# Mutating a minibinder against a PD(D/E)XK endonuclease domain

The target is a PD(D/E)XK endonuclease domain-containing protein from Betaproteobacteria.

Target sequence: MSSVLKKYKKISYQKLSASMKESYNFQKASAVLADYGFVTNLLPYDWMGADFLAQHLDGDWLKIQLKGRITIDPKYENKEIFIMFEDKKTNCWYLYPHDKLVDYCRKNHPTKAFSAKGFSRGVGTAWIVKWLEAYKIISV

Starting binder: MEEKFRRARELVKELIEEYRKLPPSERRKHVEEVIKKAERFLRSGSKPYLGFAFVLGEMLLEEAENPRVKSIARKVIEVIKEIREEMRRERRQ

The two are predicted to dock like this:
């Protein structure tokens, strides 16, 4: 254990304030994306529904909304938003285009009003688990 | 591709200059925050800031009242979309 860190107890995420949880999550997501050549920067007041911009070394970029769970929300539709979240049970990270999930749900569940209110749920529903496999980020 | 980056930098520079000529009542703090990042795109070798240049264009096209600022913002968006599409085509090859 580092002698510098001996003075500082390892934190419990659940005890962090909402603001500190937001910073914690952004830092962790940024570390994951760094391995893929991205630099991350927060956007002012969630511009067009995105928490931050992930800018790649080649000049491309992703507008990312950081969530605690898999999410569909009407306010993100048609904005080229990517959803990024960590499944806390497995510590696996996922990054997916919001509108692809919307399209999938509309094609495969056309009688359900997914986009009327959106949804947010944990990774446990079989079709969601199957769909998410394509968007799983390999842990370093 | 270098010619498109040069044109994009010229347009972004013009956009920032025209925005800063606006009266204080038409300028916003959150736009200035984005301008600071987009200005990094103007420096040589600053490819990673292309995304903030694009966000600046989107932001001003949506929020600016001044027609000249909006016109330049539209051109910024268009040239950066061309750059992005070309980059993506090269990756598929």
């Amino acid at each position: 254990m580092s002698s510098v860190l001996k003075k500082y107890k390892k934190i419990s995420y659940q005890k962090l304030s909402a603001s500190m949880k937001e910073s914690y999550n952004f830092q962790k997501a940024s570390a994951v994306l760094a391995d893929y050549g991205f630099v991350t920067n927060l956007l002012p007041y969630d511009w067009m529904g995105a928490d931050f911009l992930a800018q790649h070394l080649d000049g491309d970029w992703l507008k990312i909304q950081l969530k605690g769970r898999i999410t569909i929300d009407p306010k993100y539709e048609n904005k080229e938003i990517f959803i990024m979240f960590e499944d806390k049970k497995t510590n696996c990270w996922y990054l997916y285009p919001h509108d692809k999930l919307v399209d999938y749900c509309r094609k495969n569940h056309p009688t359900k009003a997914f986009s009327a209110k959106g949804f947010s749920r944990g990774v446990g529903t079989a079709w969601i688990v199957k769909w998410l496999e394509a968007y799983k980020i390999i842990s370093v | 591709m270098e010619e498109k980056f040069r044109r994009a930098r010229e347009l972004v520079k013009e956009l920032i200059e025209e925005y800063r000529k606006l009266p204080p009542s038409e300028r916003r703090k959150h736009v200035e925050e984005v301008i600071k990042k987009a200005e990094r795109f103007l420096r040589s070798g600053s490819k990673p800031y292309l995304g903030f240049a694009f966000v600046l264009g989107e932001m001003l096209l949506e929020e600016a009242e001044n027609p000249r600022v909006k016109s330049i913002a539209r051109k910024v968006i268009e040239v950066i979309k061309e750059i992005r599409e070309e980059m993506r085509r090269e990756r598929r090859q």

All structures and binding effects here are computed predictions, with no experimental measurement behind them.

## The target's strands and the W47 loop

Step 1. Binder K47 grazes target L57, D58 and G59, while F52 lies against target N41, L43, L53 and Q55. What does K47R/F52Q do?

Prediction: The modelled interaction gets weaker. R47 hydrogen-bonds to the target D58 backbone, but Q52 no longer reaches target N41 or L43. A polar amide may cover this leucine-lined patch poorly.

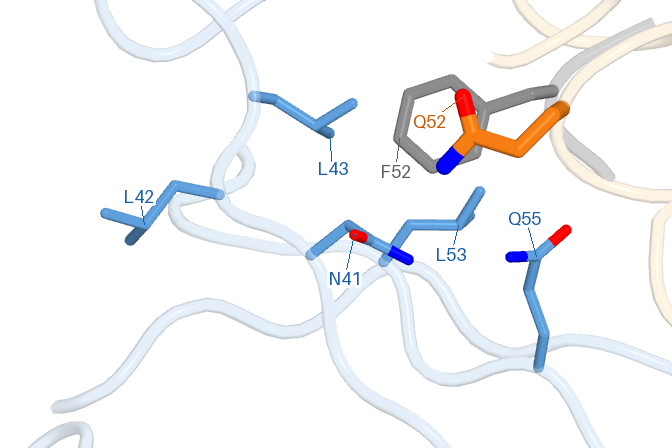
F52Q beside target N41, L43, L53 and Q55, with the old side chain gray, the new one orange and target residues blue. The close-ups each come from a single predicted structure, whose polar contacts are dashed; the text follows the consensus of the predictions, so the two can differ.

Step 2. Binder M59 and E63 both rest on target W47. How does M59E/E63A fare?

Prediction: It is predicted to bind worse. E59 still meets target W47, but A63 and binder E62 lose it, while binder H30 and V34 gain it. Putting a charge in place of methionine beside the ring may be costly.

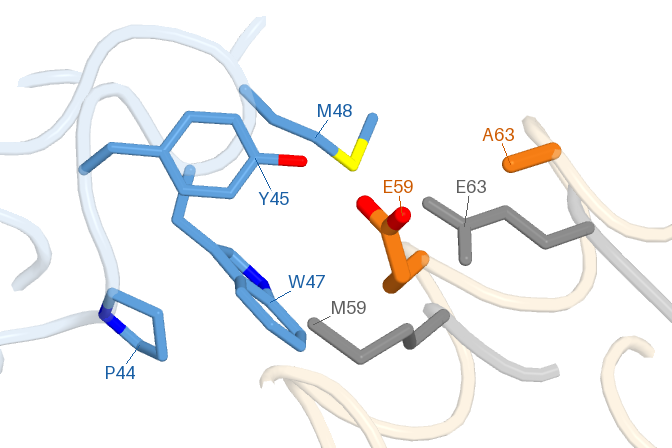
M59E/E63A near target P44, Y45, W47 and M48.

Step 3. Binder V55 nestles among target L43, W47 and L53, and E58 forms a salt bridge with target K63. What follows from V55S/E58F?

Prediction: The modelled interaction gets much weaker, and no reliable binding arrangement emerges. Serine probably underfills the hydrophobic site, and phenylalanine cannot replace glutamate's polar bonding.

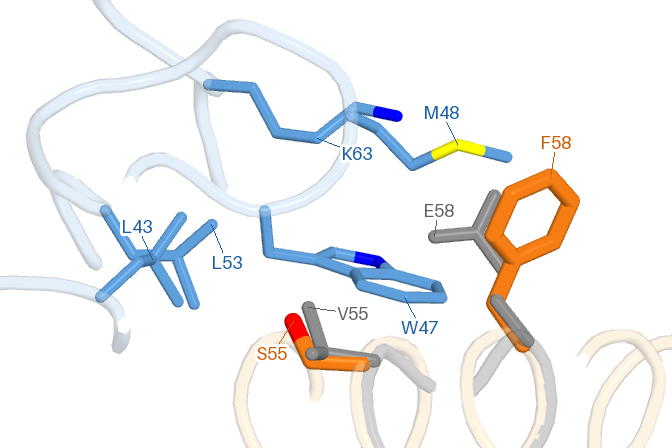
V55S/E58F, overlaid on the earlier pose, with target L43, W47, L53 and K63.

## Charged contacts and their neighbours

Step 4. Binder E58 pairs with target K63, and R88 with target D60. What is the effect of E58A/R88L?

Prediction: It is predicted to diminish binding sharply. The binder docks differently, with A58 on target W61 and L88 on target L57. The lost charges may have helped set its orientation.

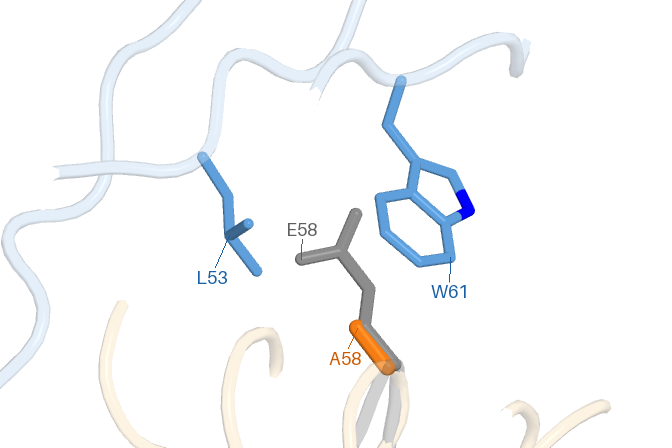
E58A near target L53 and W61, with the old binder overlaid on the new pose.

Step 5. Binder R84 forms salt bridges with target D60 and E80, lies against target W61 and hydrogen-bonds to its backbone. K47 only brushes the target. What about K47N/R84H?

Prediction: Predicted binding is far worse. N47 skims target G59. H84 hydrogen-bonds to target D60 and touches W61, but seems too short and weakly charged to reproduce arginine's network.

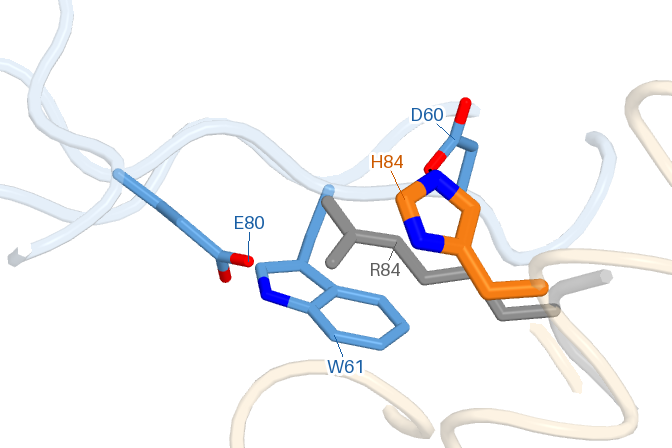
R84H with target D60, W61 and E80.

Step 6. Binder F52 covers the target patch around L43 and L53, and R88 pairs with target D60. What does F52W/R88I change?

Prediction: The pair is predicted to weaken binding. W52 keeps the same neighbours, but binder G51 loses its backbone hydrogen bond to target Q55, and I88 makes no lasting contact. The larger ring or the missing salt bridge could be responsible.

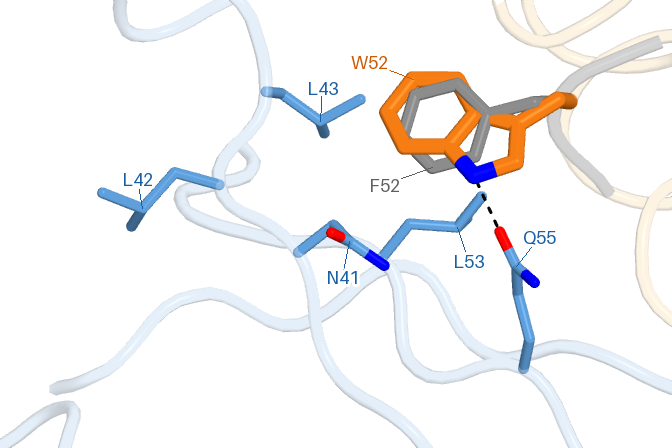
F52W with target N41, L43, L53 and Q55.

Step 7. Binder E63 leans on target W47, and R84 links target D60, W61 and E80. What happens with E63D/R84K?

Prediction: The modelled interaction weakens. D63 hardly reaches target W47. K84 keeps the target D60 salt bridge and W61 packing, but loses E80 and the backbone bond, suggesting that charge alone cannot replace arginine's branched tip.

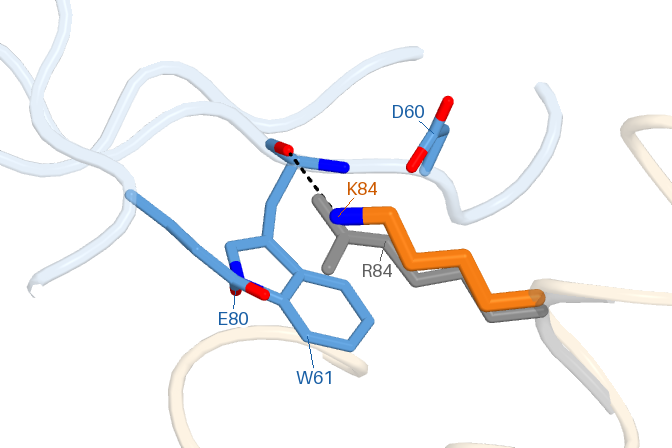
R84K with target D60, W61 and E80.

Step 8. Binder V34 touches target P44, and the G51 backbone hydrogen-bonds to target Q55. How does V34Y/G51R do?

Prediction: It is predicted to bind much worse, with no dependable placement on the target. Both side chains grow, and crowding where glycine sat close to the target is a plausible cause.

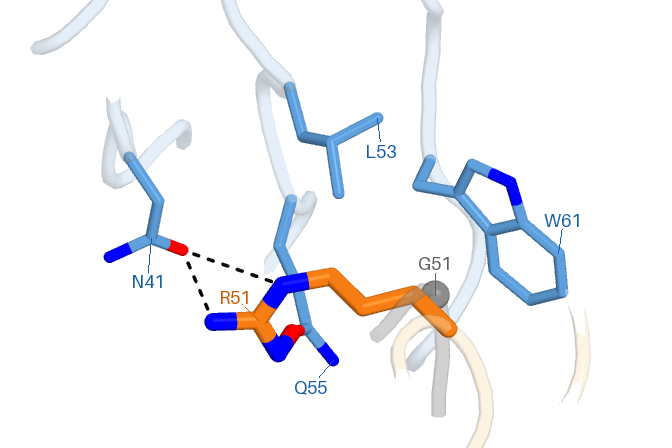
G51R with target N41, L53, Q55 and W61.

Step 9. Binder M59 contacts target W47, while R84 engages target D60, W61 and E80. What comes of M59L/R84W?

Prediction: The mutations are predicted to weaken binding greatly, and the docking becomes uncertain. Tryptophan cannot form salt bridges, which makes it the likelier cause, though M59L is not tested alone.

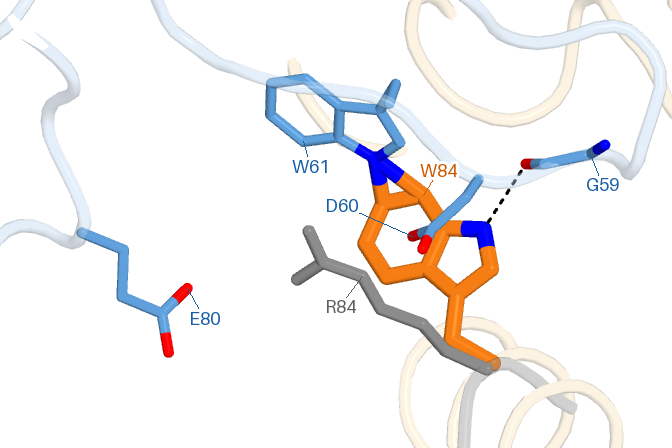
R84W with target G59, D60, W61 and E80.

Step 10. Binder K47 skims the target's L57–G59 loop, and E58 pairs with target K63. What does K47G/E58I do?

Prediction: The modelled interaction gets far weaker, with no trustworthy complex. Isoleucine removes a polar partner for the target, and glycine may loosen the binder's helix.

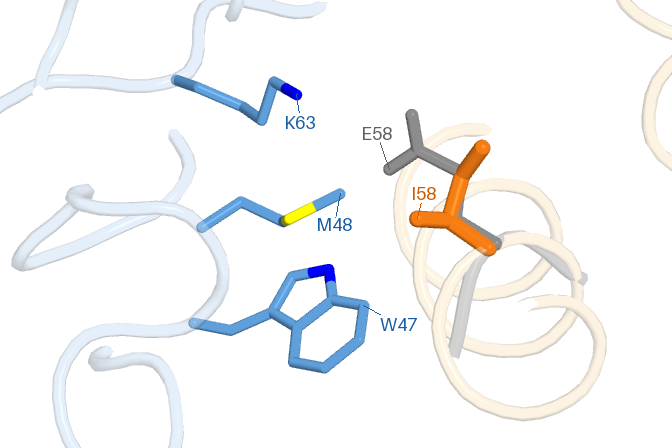
E58I, overlaid on the earlier pose, with target W47, M48 and K63.

## Around target V39 and Q55

Step 11. Binder F41 has no lasting target contact, and the P48 backbone hydrogen-bonds to target Q55. What is expected of F41Y/P48V?

Prediction: It is predicted to boost binding and becomes the parent sequence. Y41 reaches target V39, and V48 keeps the backbone bond while packing against target Q55 and L57. Binder K37 and E58 gain hydrogen bonds to the target L42 backbone and W47, respectively. Broader coverage of the strands probably helps.

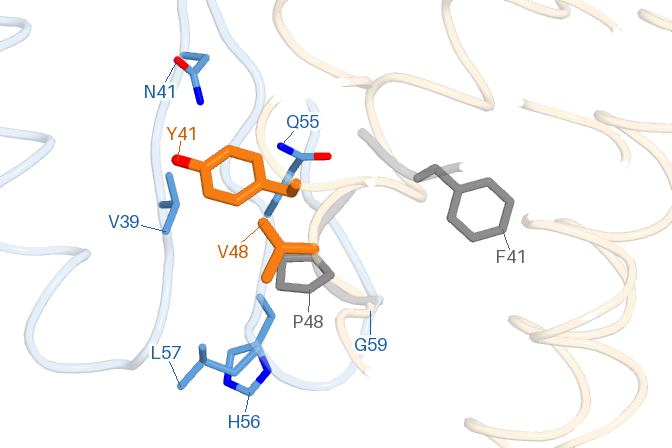
F41Y/P48V with target V39, N41, Q55 and L57.

Step 12. Binder Y41 now touches target V39, and K47 rests on target D58. How does Y41F/K47R compare?

Prediction: Modelled binding gets weaker. R47 bonds to the target D58 backbone, but F41 loses target V39 and binder V48 loses target Q55. Tyrosine's hydroxyl may help seat this edge, although R47 could also disturb it.

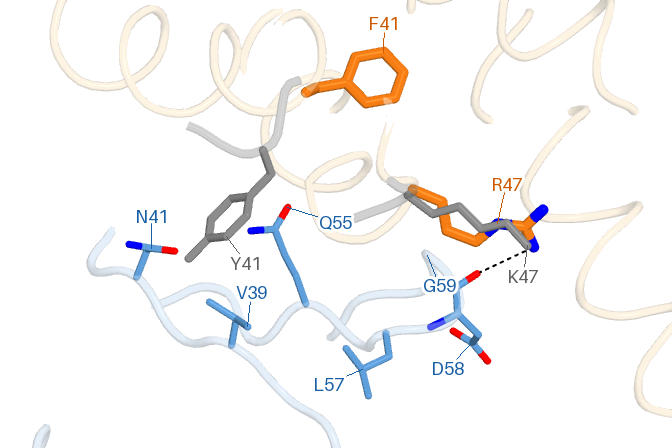
Y41F/K47R with target V39, Q55, D58 and G59.

Step 13. Binder L50 lies on target G59 and W61, and the G51 backbone bonds to target Q55. What does L50F/G51I bring?

Prediction: It is predicted to diminish binding substantially. F50 keeps only target W61, and I51 presses on target L53, Q55 and W61. Binder Y41 and K47 lose their contacts, as if the added bulk displaces the binder.

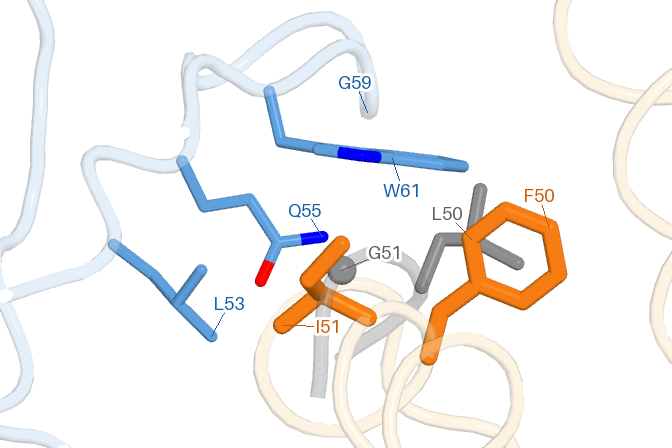
L50F/G51I with target L53, Q55, G59 and W61.

Step 14. Binder V48 contacts target Q55 and L57, and R84 holds target D60, W61 and E80. What about V48H/R84H?

Prediction: The variant is predicted to bind far worse. H48 adds contacts with target V39 and H56, but binder Y41 loses V39. As in step 5, H84 forms no salt bridges, which probably outweighs the added packing.

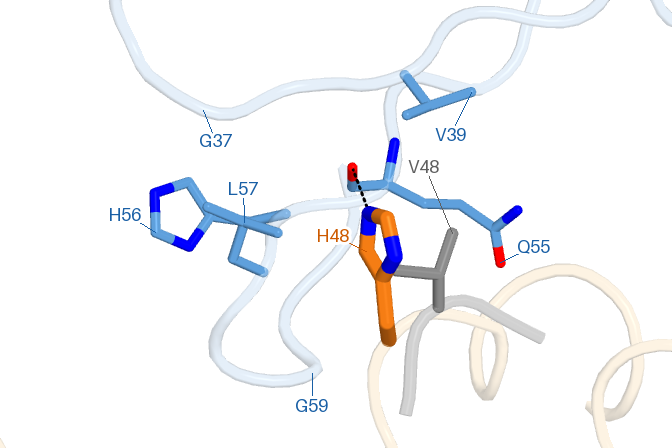
V48H with target V39, Q55, H56 and L57.

Step 15. Binder Y41 meets target V39, and R88 pairs with target D60. What results from Y41E/R88K?

Prediction: The modelled interaction gets weaker. E41 merely grazes target Q55, K88 makes no lasting contact, and binder V48 loses target Q55. Both replacements may lack the reach or shape that the old contacts need.

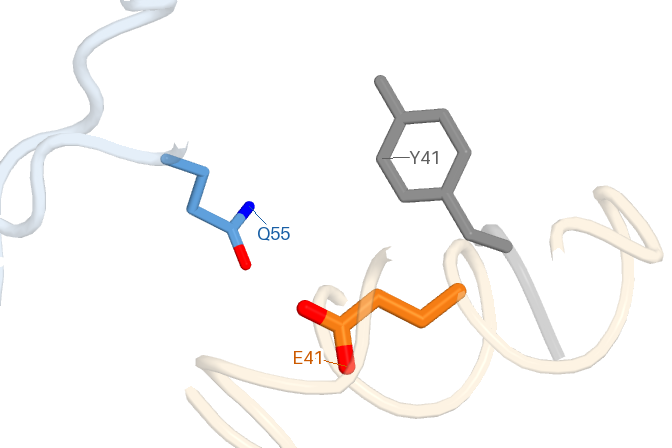
Y41E near target Q55, with the old binder overlaid on the new pose.

## The target's leucine patch and D58–D60 loop

Step 16. Binder F52 covers target N41, L43, L53 and Q55, while M87 touches target D60. How does F52M/M87I fare?

Prediction: It is predicted to strengthen binding and becomes the parent sequence. M52 covers the same residues and I87 settles against target D58 and G59, although binder positions 51 and 52 lose their backbone bonds to target Q55. Flexible, nonpolar methionine may fit better, but either mutation could supply the gain.

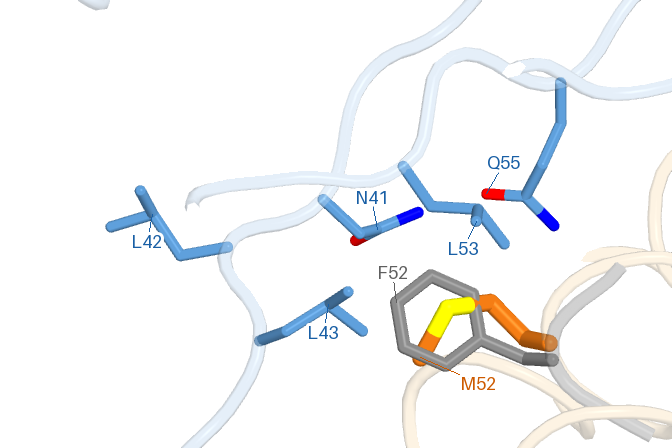
F52M with target N41, L43, L53 and Q55.

Step 17. Binder G51 lightly touches target L53, Q55 and W61, and E63 brushes target W47. What does G51A/E63L do?

Prediction: Predicted binding weakens markedly. A51 packs against target Q55 and W61, while L63 has no stable contact. Binder M52 loses target L43 and L53, and E58 loses its hydrogen bond to target W47. Even a methyl group at 51 may prop the surfaces apart.

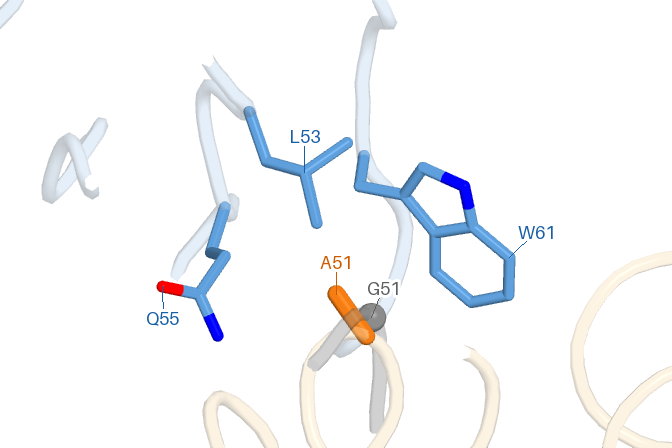
G51A with target L53, Q55 and W61.

Step 18. Binder V55 sits among target L43, W47 and L53, and R91 forms salt bridges with target D58 and D60. What follows from V55I/R91N?

Prediction: The modelled interaction stays about the same, and the parent sequence is kept. I55 has the same neighbours, and N91 hydrogen-bonds to target D58. Both positions may be tolerant, or their effects may cancel.

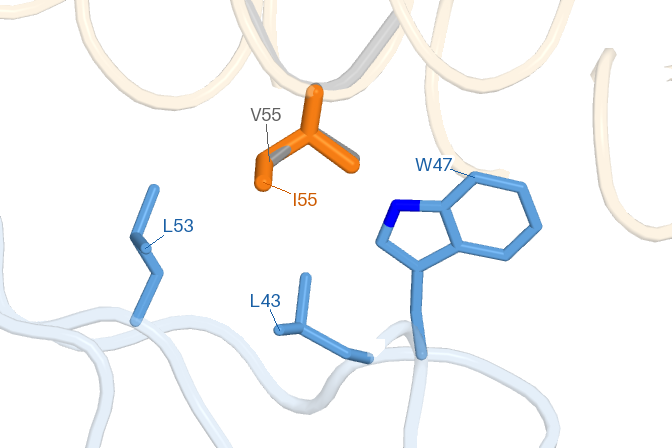
V55I with target L43, W47 and L53.

## The interface as a whole

The best design carries F41Y/P48V/F52M/M87I. It is predicted to bind far better than the starting binder, with a confidently modelled interface.

Final binder: MEEKFRRARELVKELIEEYRKLPPSERRKHVEEVIKKAERYLRSGSKVYLGMAFVLGEMLLEEAENPRVKSIARKVIEVIKEIREEIRRERRQ

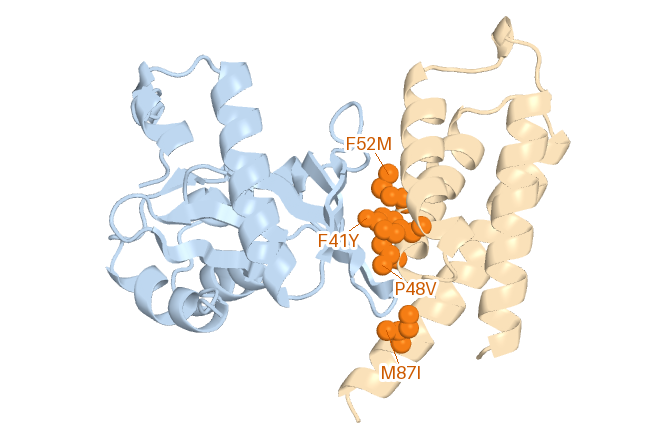
The final complex, with the target pale blue, the binder pale orange and the mutated side chains as orange spheres.

Because the mutations come in pairs, preferences at single positions are inferences. The predictions favor nonpolar cover over target L43, L53 and W47, from methionine at binder 52 and 59 and valine or isoleucine at 55. Beside these, they favor glycine at binder 51 and glutamate at 58, which can bond to target K63 or W47. At the edges, they favor binder Y41 on target V39, V48 by target Q55 and L57, and I87 against target D58 and G59.

The target's acidic side is best met by arginine at binder 84, spanning target D60, W61 and E80, and at 88, pairing with D60. Binder R91 seems more negotiable.

The predictions argue against a side chain at binder 51, polar residues at 52 or 55, nonpolar residues at 58, and replacing R84 or R88, even with lysine.